A protein surface that mixes charged side chains, exposed backbone and scattered nonpolar groups poses an awkward chemical problem: water already suits much of it, so a binder must make up for the water it displaces. Here that surface belongs to a YlxR domain-containing protein from Selenomonadaceae.

Target sequence: MPAERPERLCVGCREKHPKAELLRIVRSPAGEISVDATGKSPGRGAYLCPRAECLRAARRHNGLAWSFKGRVAPAVYDALAEALRARAED

The starting design is a helical minibinder of 87 residues: SSAATLRKIRKVFLEDFGERMAEEFDSPEFQRAMREIVKENKTPYAAADAFEDLVSILQNRLKVKENMRATISLKDLFEDYYKAVNQ

The predicted pose of the binder on its target:
Amino acid sequence: MPAERPERLCVGCREKHPKAELLRIVRSPAGEISVDATGKSPGRGAYLCPRAECLRAARRHNGLAWSFKGRVAPAVYDALAEALRARAED
Amino acid sequence: SSAATLRKIRKVFLEDFGERMAEEFDSPEFQRAMREIVKENKTPYAAADAFEDLVSILQNRLKVKENMRATISLKDLFEDYYKAVNQ
């Protein structure tokens, strides 16, 4: 039988998407939150569509703070915006 | 204990996803899959991520509505399960 593809909710739009299509944000065991370019960084993951509207929605509704059960520094949102811009400039 | 943590996970399956999900949780196949995830992963976080993959596949197969709160709870509980098994 063909392998099933795991999905995750985007913290912005709250819709399911294949995990491979989403940006991963990770909270490390030490508590640092960062964008996870490899998809394999150790820690608790949260997921976001690589779209500006989903980033705006996640920020507006505190989707990352809810997922991580804690405050998310503005620098994390700045890093996500940079990741989206870098991706769009490709 | 690991048994107590599994009972909490089952409760989330039943209360937040429904009886069909809880029945699949009880299956020998699903129980074995959880033990394999614990054995094959080096950290509770990696194990919980793999468990979330397993749950998402089951939800899709059974056409169960996604529940973000329940999913977050399951990740916490599976981290606890991993730690309990490896004590």

All structures, and all verdicts on whether binding rises, falls or holds steady, are computed rather than measured. Each variant is made from and compared with the working design, meaning the best one so far. Residues belong to the binder unless marked as the target's.

Q: What does Y45W, in helix 4, do to the starting design?

A: It is predicted to stabilize the complex. The starting design has no reliable placement on the target, whereas this variant docks with W45 against target G43. Glycine leaves its backbone exposed, and the broader tryptophan ring may cover it better than tyrosine does. This becomes the working design.

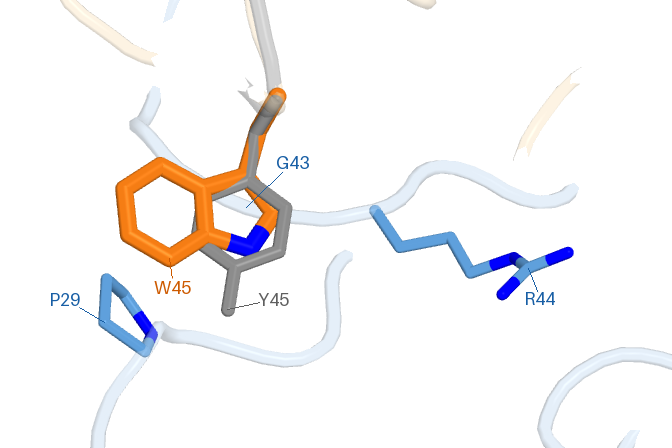
Y45W is shown with target P29, G43 and R44, with the old side chain in gray, the new one in orange and target residues in blue. Each close-up shows one of several predicted models, with close polar atoms joined by dashes; some don't hold up in repeat predictions, and the text doesn't count them.

Q: How does E52Q, also in helix 4, fare?

A: It is expected to hurt. E52 rests against target R8 and forms a salt bridge with it, while the variant cannot be placed with confidence. Glutamine has a similar shape but no charge, suggesting that this design relies on the attraction. E52 stays.

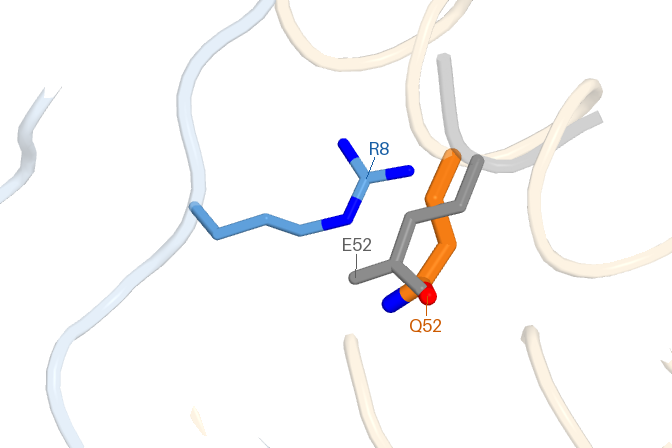
E52Q is shown beside target R8.

Q: What follows from W45E/D53Y/R61K/D76E, spread over helices 4 and 5?

A: Binding is predicted to diminish sharply, and no dependable docking emerges. In the working design, W45 covers target G43, and D53 touches target P6 while forming salt bridges with target R8 and K19. R61 pairs with target E4, and D76 with target R44 and K69. With so much disturbed at once, no single substitution can be blamed, and none is kept.

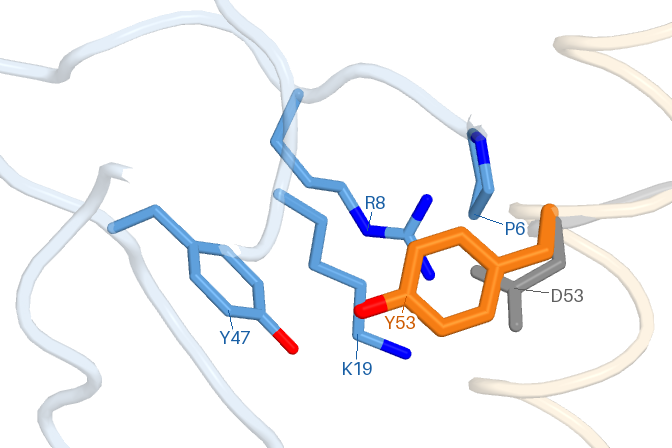
D53Y is laid onto the earlier design's pose, near target P6, R8, K19 and Y47.

Q: What about D49P/E66M, in helix 4 and the following loop?

A: This variant is far less likely to bind, by the model, and is dropped. D49 forms salt bridges with target R8 and K19, a backbone hydrogen bond with that arginine, and a hydrogen bond to target Y47. E66 lies against target L9 and pairs with target K16. The variant, which has no clear placement, lacks both charges, and proline may also distort the helix.

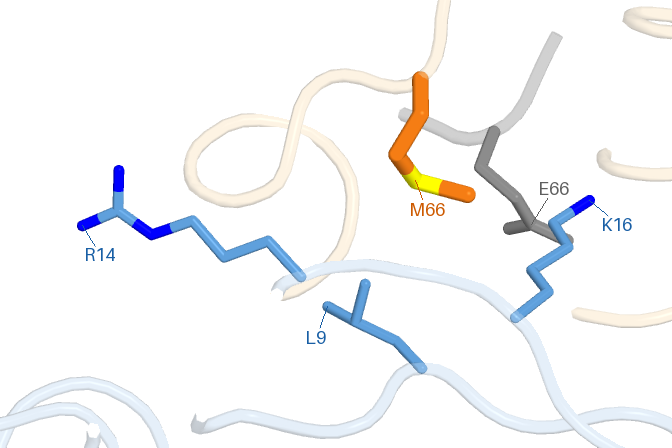
E66M is shown with target L9, R14 and K16.

Q: How do two aromatic substitutions, D49W/M68Y, affect the complex?

A: They are predicted to destabilize it severely, leaving no trustworthy pose. Tryptophan cannot reproduce the salt bridges of D49, and tyrosine may fit poorly where M68, in helix 5, meets target L9, R14 and W66. Either could be responsible, and both are discarded.

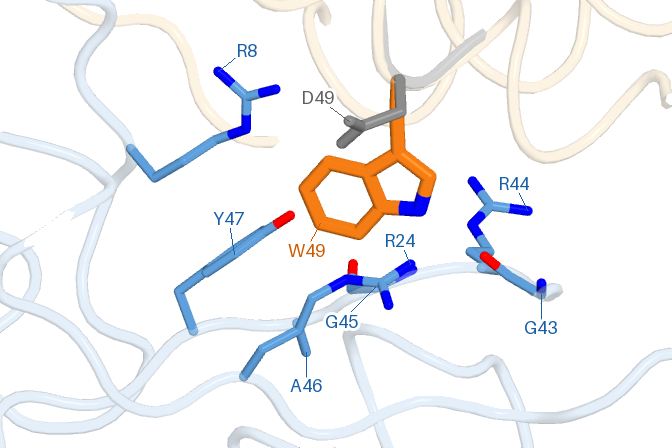
D49W is overlaid on the earlier design's pose, among target residues including R8, R24, R44 and Y47.

Q: What happens with S56D, in helix 4?

A: Predicted binding is about unchanged. Aspartate keeps the hydrogen bond from S56 to the backbone of target E7 and adds a salt bridge to target K16, but it also presses against the like charge of target E7. Elsewhere, M68 gains contact with target V11, while I57 loses target E4 and N60 loses its hydrogen bond to target K16. Gains and losses seem to cancel, and S56 stays.

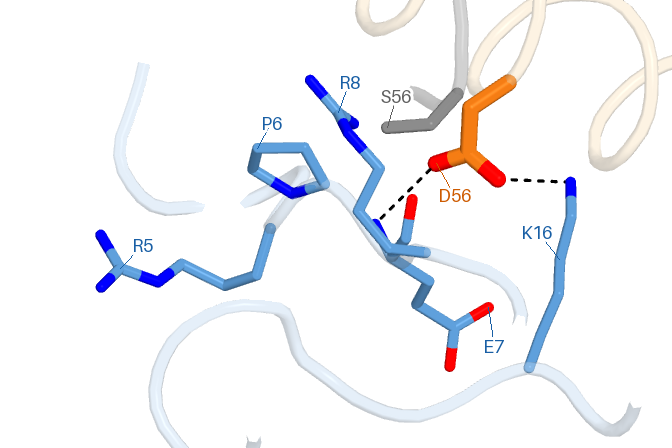
S56D is shown with target R5, P6, E7, R8 and K16.

Q: What is the effect of R61Y/I72W, in helices 4 and 5?

A: The pair is predicted to bind worse. Y61 finds no lasting partner to replace the salt bridge from R61 to target E4, and I57 loses that glutamate too. I72 touches target W66 and K69, whereas W72 touches target S67 and K69 and hydrogen bonds to the serine's backbone. The new contacts apparently fail to repay the losses, so neither substitution is retained.

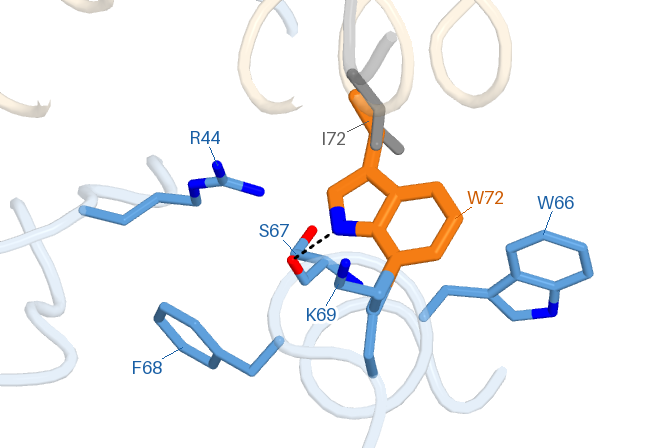
I72W is shown with target R44, W66, S67, F68 and K69.

Q: How does D53R, in helix 4, perform?

A: It is expected to hurt badly, and the binder no longer docks convincingly. D53 pairs with target R8 and K19, both positive. Arginine would replace those attractions with repulsion and might crowd target P6. The working design keeps its aspartate.

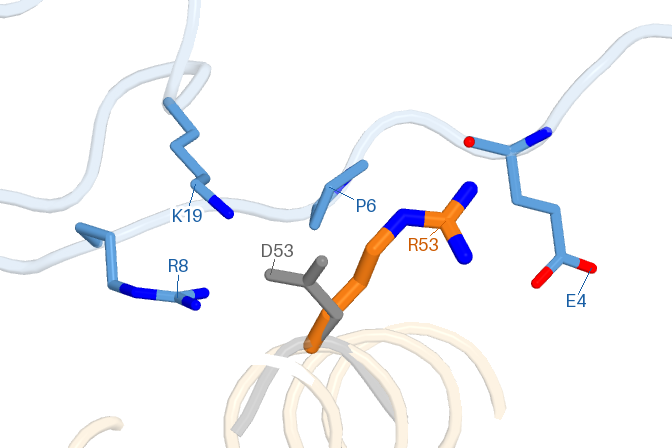
D53R is laid onto the earlier design's pose, beside target E4, P6, R8 and K19.

Q: What does K75Y do in helix 5?

A: It is predicted to boost binding. K75 hydrogen bonds to the backbone of target G45 but lies against target R44, another positive charge. Tyrosine gives up the hydrogen bond and keeps the arginine contact, while I72 gains contact with target S67. Relief of repulsion is a plausible reason, and Y75 is carried forward.

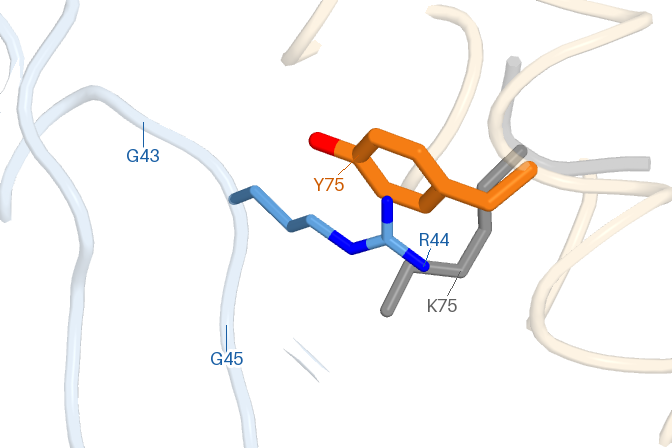
K75Y is shown with target G43, R44 and G45.

Q: What comes of D53I/I57N, one turn apart in helix 4?

A: The variant is predicted to bind far worse, with no reliable pose. Isoleucine cannot make the salt bridges of D53 to target R8 and K19, and asparagine offers less nonpolar surface where I57 meets target P2 and E4. The lost charge is a likely contributor, though it is not isolated here. Both substitutions are dropped.

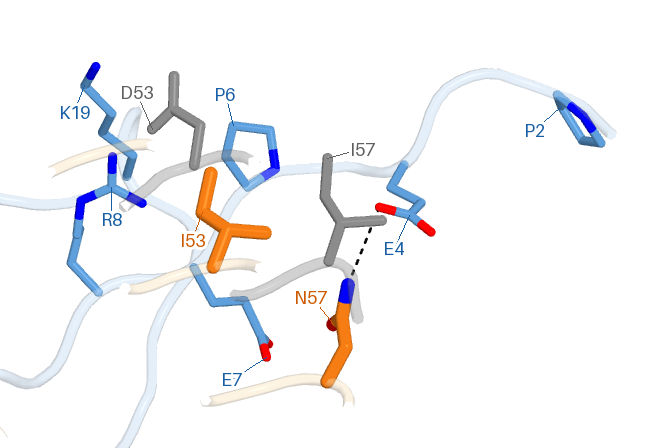
D53I and I57N are shown with target P2, E4, P6, E7, R8 and K19.

Q: How about N67T/S73D, in the loop and helix 5?

A: Together they are expected to help, and both join the working design. Neither original residue has a steady target contact. Afterwards, T67 only grazes target L9, D73 still has no partner, and E66 no longer rests against target K16. These contacts do not explain the gain.

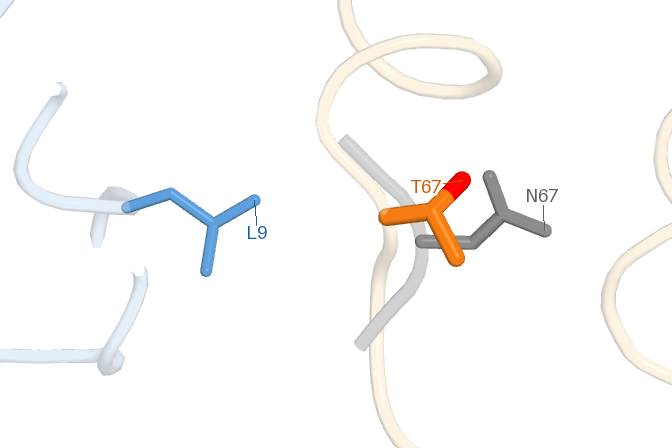
N67T is shown near target L9.

Q: What results from I9L/E52Q/T71S/Y75K, across helices 1, 4 and 5?

A: This combination is more likely to bind, by the model, and becomes the working design. Position 9 has no steady target contact before or after. T71 brushes target L9 and R44, and S71 only the leucine. Q52 stays against target R8 without the salt bridge. K75 again sits by the like charge of target R44, but hydrogen bonds to target S67 and the backbone of target G45. The bond from D49 to target Y47 reappears, while I72 loses a backbone hydrogen bond to target R44.

Notice that E52Q alone is predicted to hurt an earlier design, and that Y75K undoes an earlier gain. Their effects may depend on context, or the other substitutions may outweigh them.

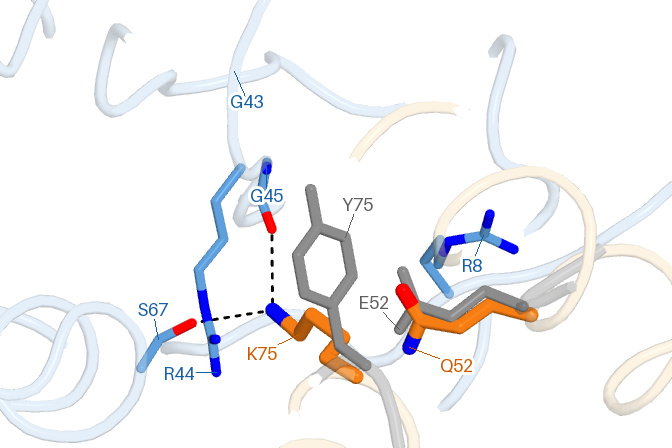
Y75K and E52Q are shown with target R8, G43, R44, G45 and S67.

Q: What does D49L, in helix 4, do on its own?

A: It is predicted to destabilize the complex greatly, and no convincing placement remains. Leucine is close to aspartate in shape, but its side chain can neither pair with target R8 and K19 nor hydrogen bond to target Y47. This single substitution points to the polar chemistry of D49, which is retained.

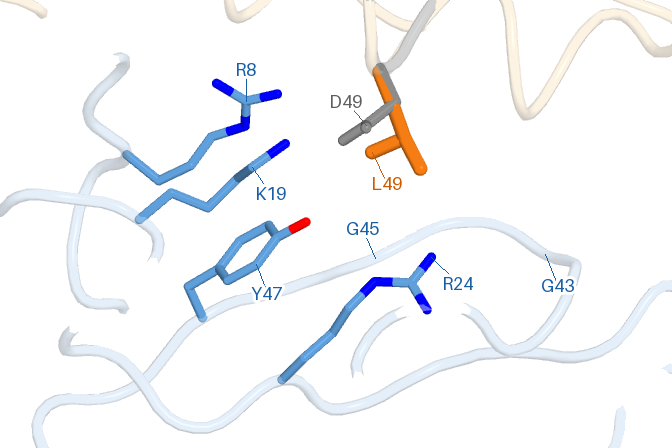
D49L is overlaid on the earlier design's pose, with target R8, K19, R24, G43, G45 and Y47.

Q: How does the design respond to D49S/D53L/Q59R/I72G, in helices 4 and 5?

A: Binding is predicted to diminish steeply, and the docking becomes uncertain. Both aspartates facing target R8 and K19 are gone. Arginine puts a positive charge where Q59 hydrogen bonds to target K16, and glycine removes the side chain that meets target W66 and S67. Any of these could contribute, and the set is rejected.

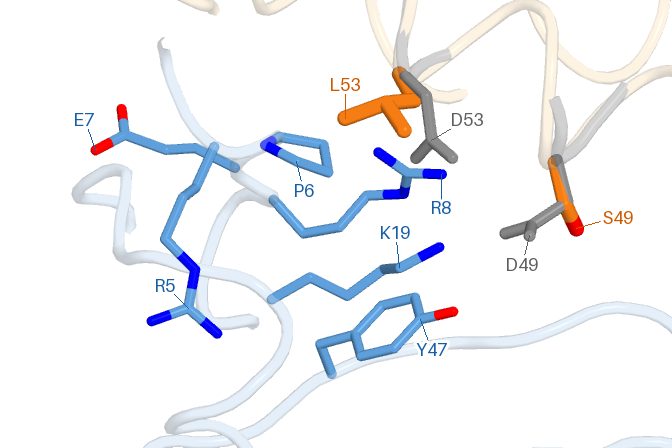
D53L and D49S are laid onto the earlier design's pose, near target residues including P6, R8, K19 and Y47.

Q: And E79R, in helix 5?

A: The variant is far less likely to bind, by the model, and has no dependable pose. E79 only skims target R44, so direct contact hardly explains so large an effect. Charges act at a distance, however, and an arginine here may repel that part of the target. E79 stays.

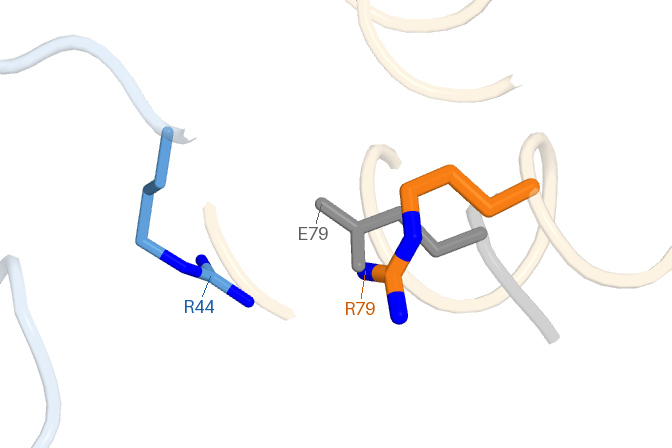
E79R is shown near target R44.

Q: What does S56E bring to helix 4?

A: It is predicted to bind worse and is not adopted. Glutamate keeps the hydrogen bond to the backbone of target E7 and reaches target A3 and P6, but sits near the like charge of target E7. Elsewhere, Q52, I57 and E66 gain contacts with target R8, A3 and K16, respectively, while D49 loses target Y47 and D53 loses target P6 and K19. Unlike aspartate here, the longer side chain makes no compensating salt bridge, and it may unsettle its neighbors.

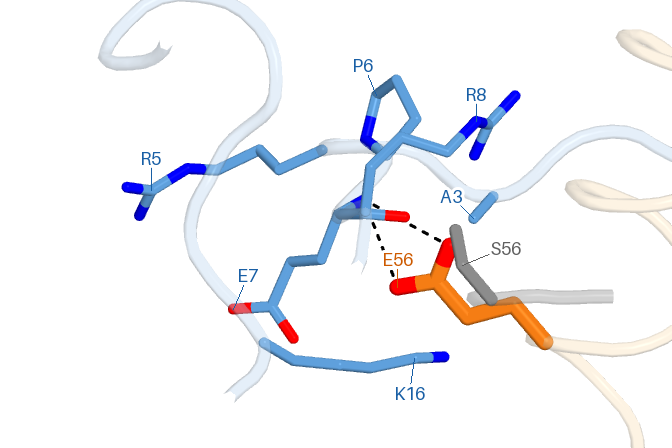
S56E is shown with target A3, R5, P6, E7, R8 and K16.

Q: How does D53N, in helix 4, compare?

A: It is expected to hurt. Asparagine still touches target P6 and hydrogen bonds to target R8, but the salt bridges to target R8 and K19 disappear. M68 gains target G63, while D49, S56 and N60 lose contacts with target Y47, E7 and K16, respectively. Since the shape barely changes, charge probably makes the difference, and D53 stays.

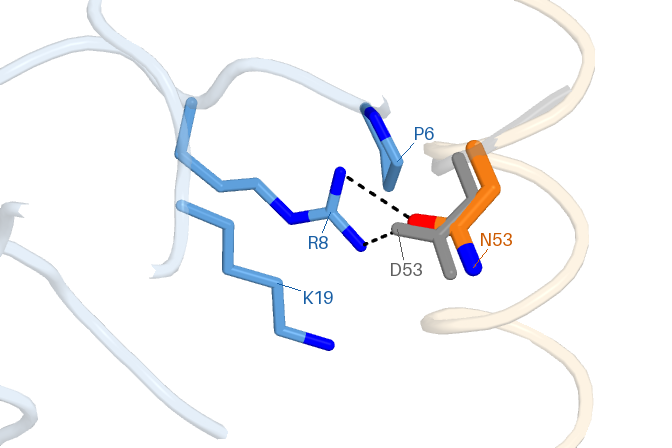
D53N is shown with target P6, R8 and K19.

The best design overall carries I9L/Y45W/E52Q/N67T/T71S/S73D, with position 75 back at its original lysine. It has a confidently modelled interface and is predicted to bind far better than the start.

Final sequence: SSAATLRKLRKVFLEDFGERMAEEFDSPEFQRAMREIVKENKTPWAAADAFQDLVSILQNRLKVKETMRASIDLKDLFEDYYKAVNQ

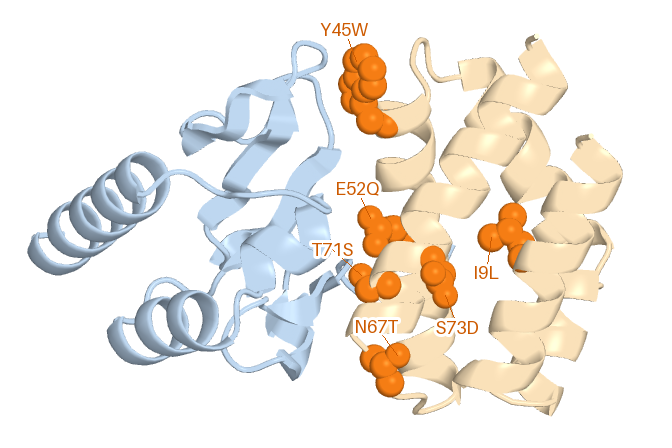
The whole final complex is shown with the target in pale blue, the binder in pale orange and side chains that differ from the start as orange spheres.

Against this target, the predictions favor acidic side chains facing the site's arginines and lysines. The clearest cases are D49 and D53 in helix 4, which share target R8 and K19. In helix 5, D76 pairs with target R44 and K69, though it is never varied alone, and glutamate is strongly preferred to arginine at position 79.

Around these charges, the predictions favor a broad aromatic ring at position 45, where tryptophan covers target P29, P42 and G43, and a short polar side chain at position 56, by the backbone of target E7. The modelled interface also uses nonpolar M68 against target L9 and V11, I72 against target W66 and S67, and hydrogen bonds from Q59, N60 and V64 to target K16, although their individual worth is untested. Positions 52 and 75 appear more flexible, taking glutamate or glutamine and tyrosine or lysine according to context. The changes to avoid, by these predictions, are removing the negative charge at 49 or 53, placing arginine at 53 or 79, and lengthening 56 to glutamate.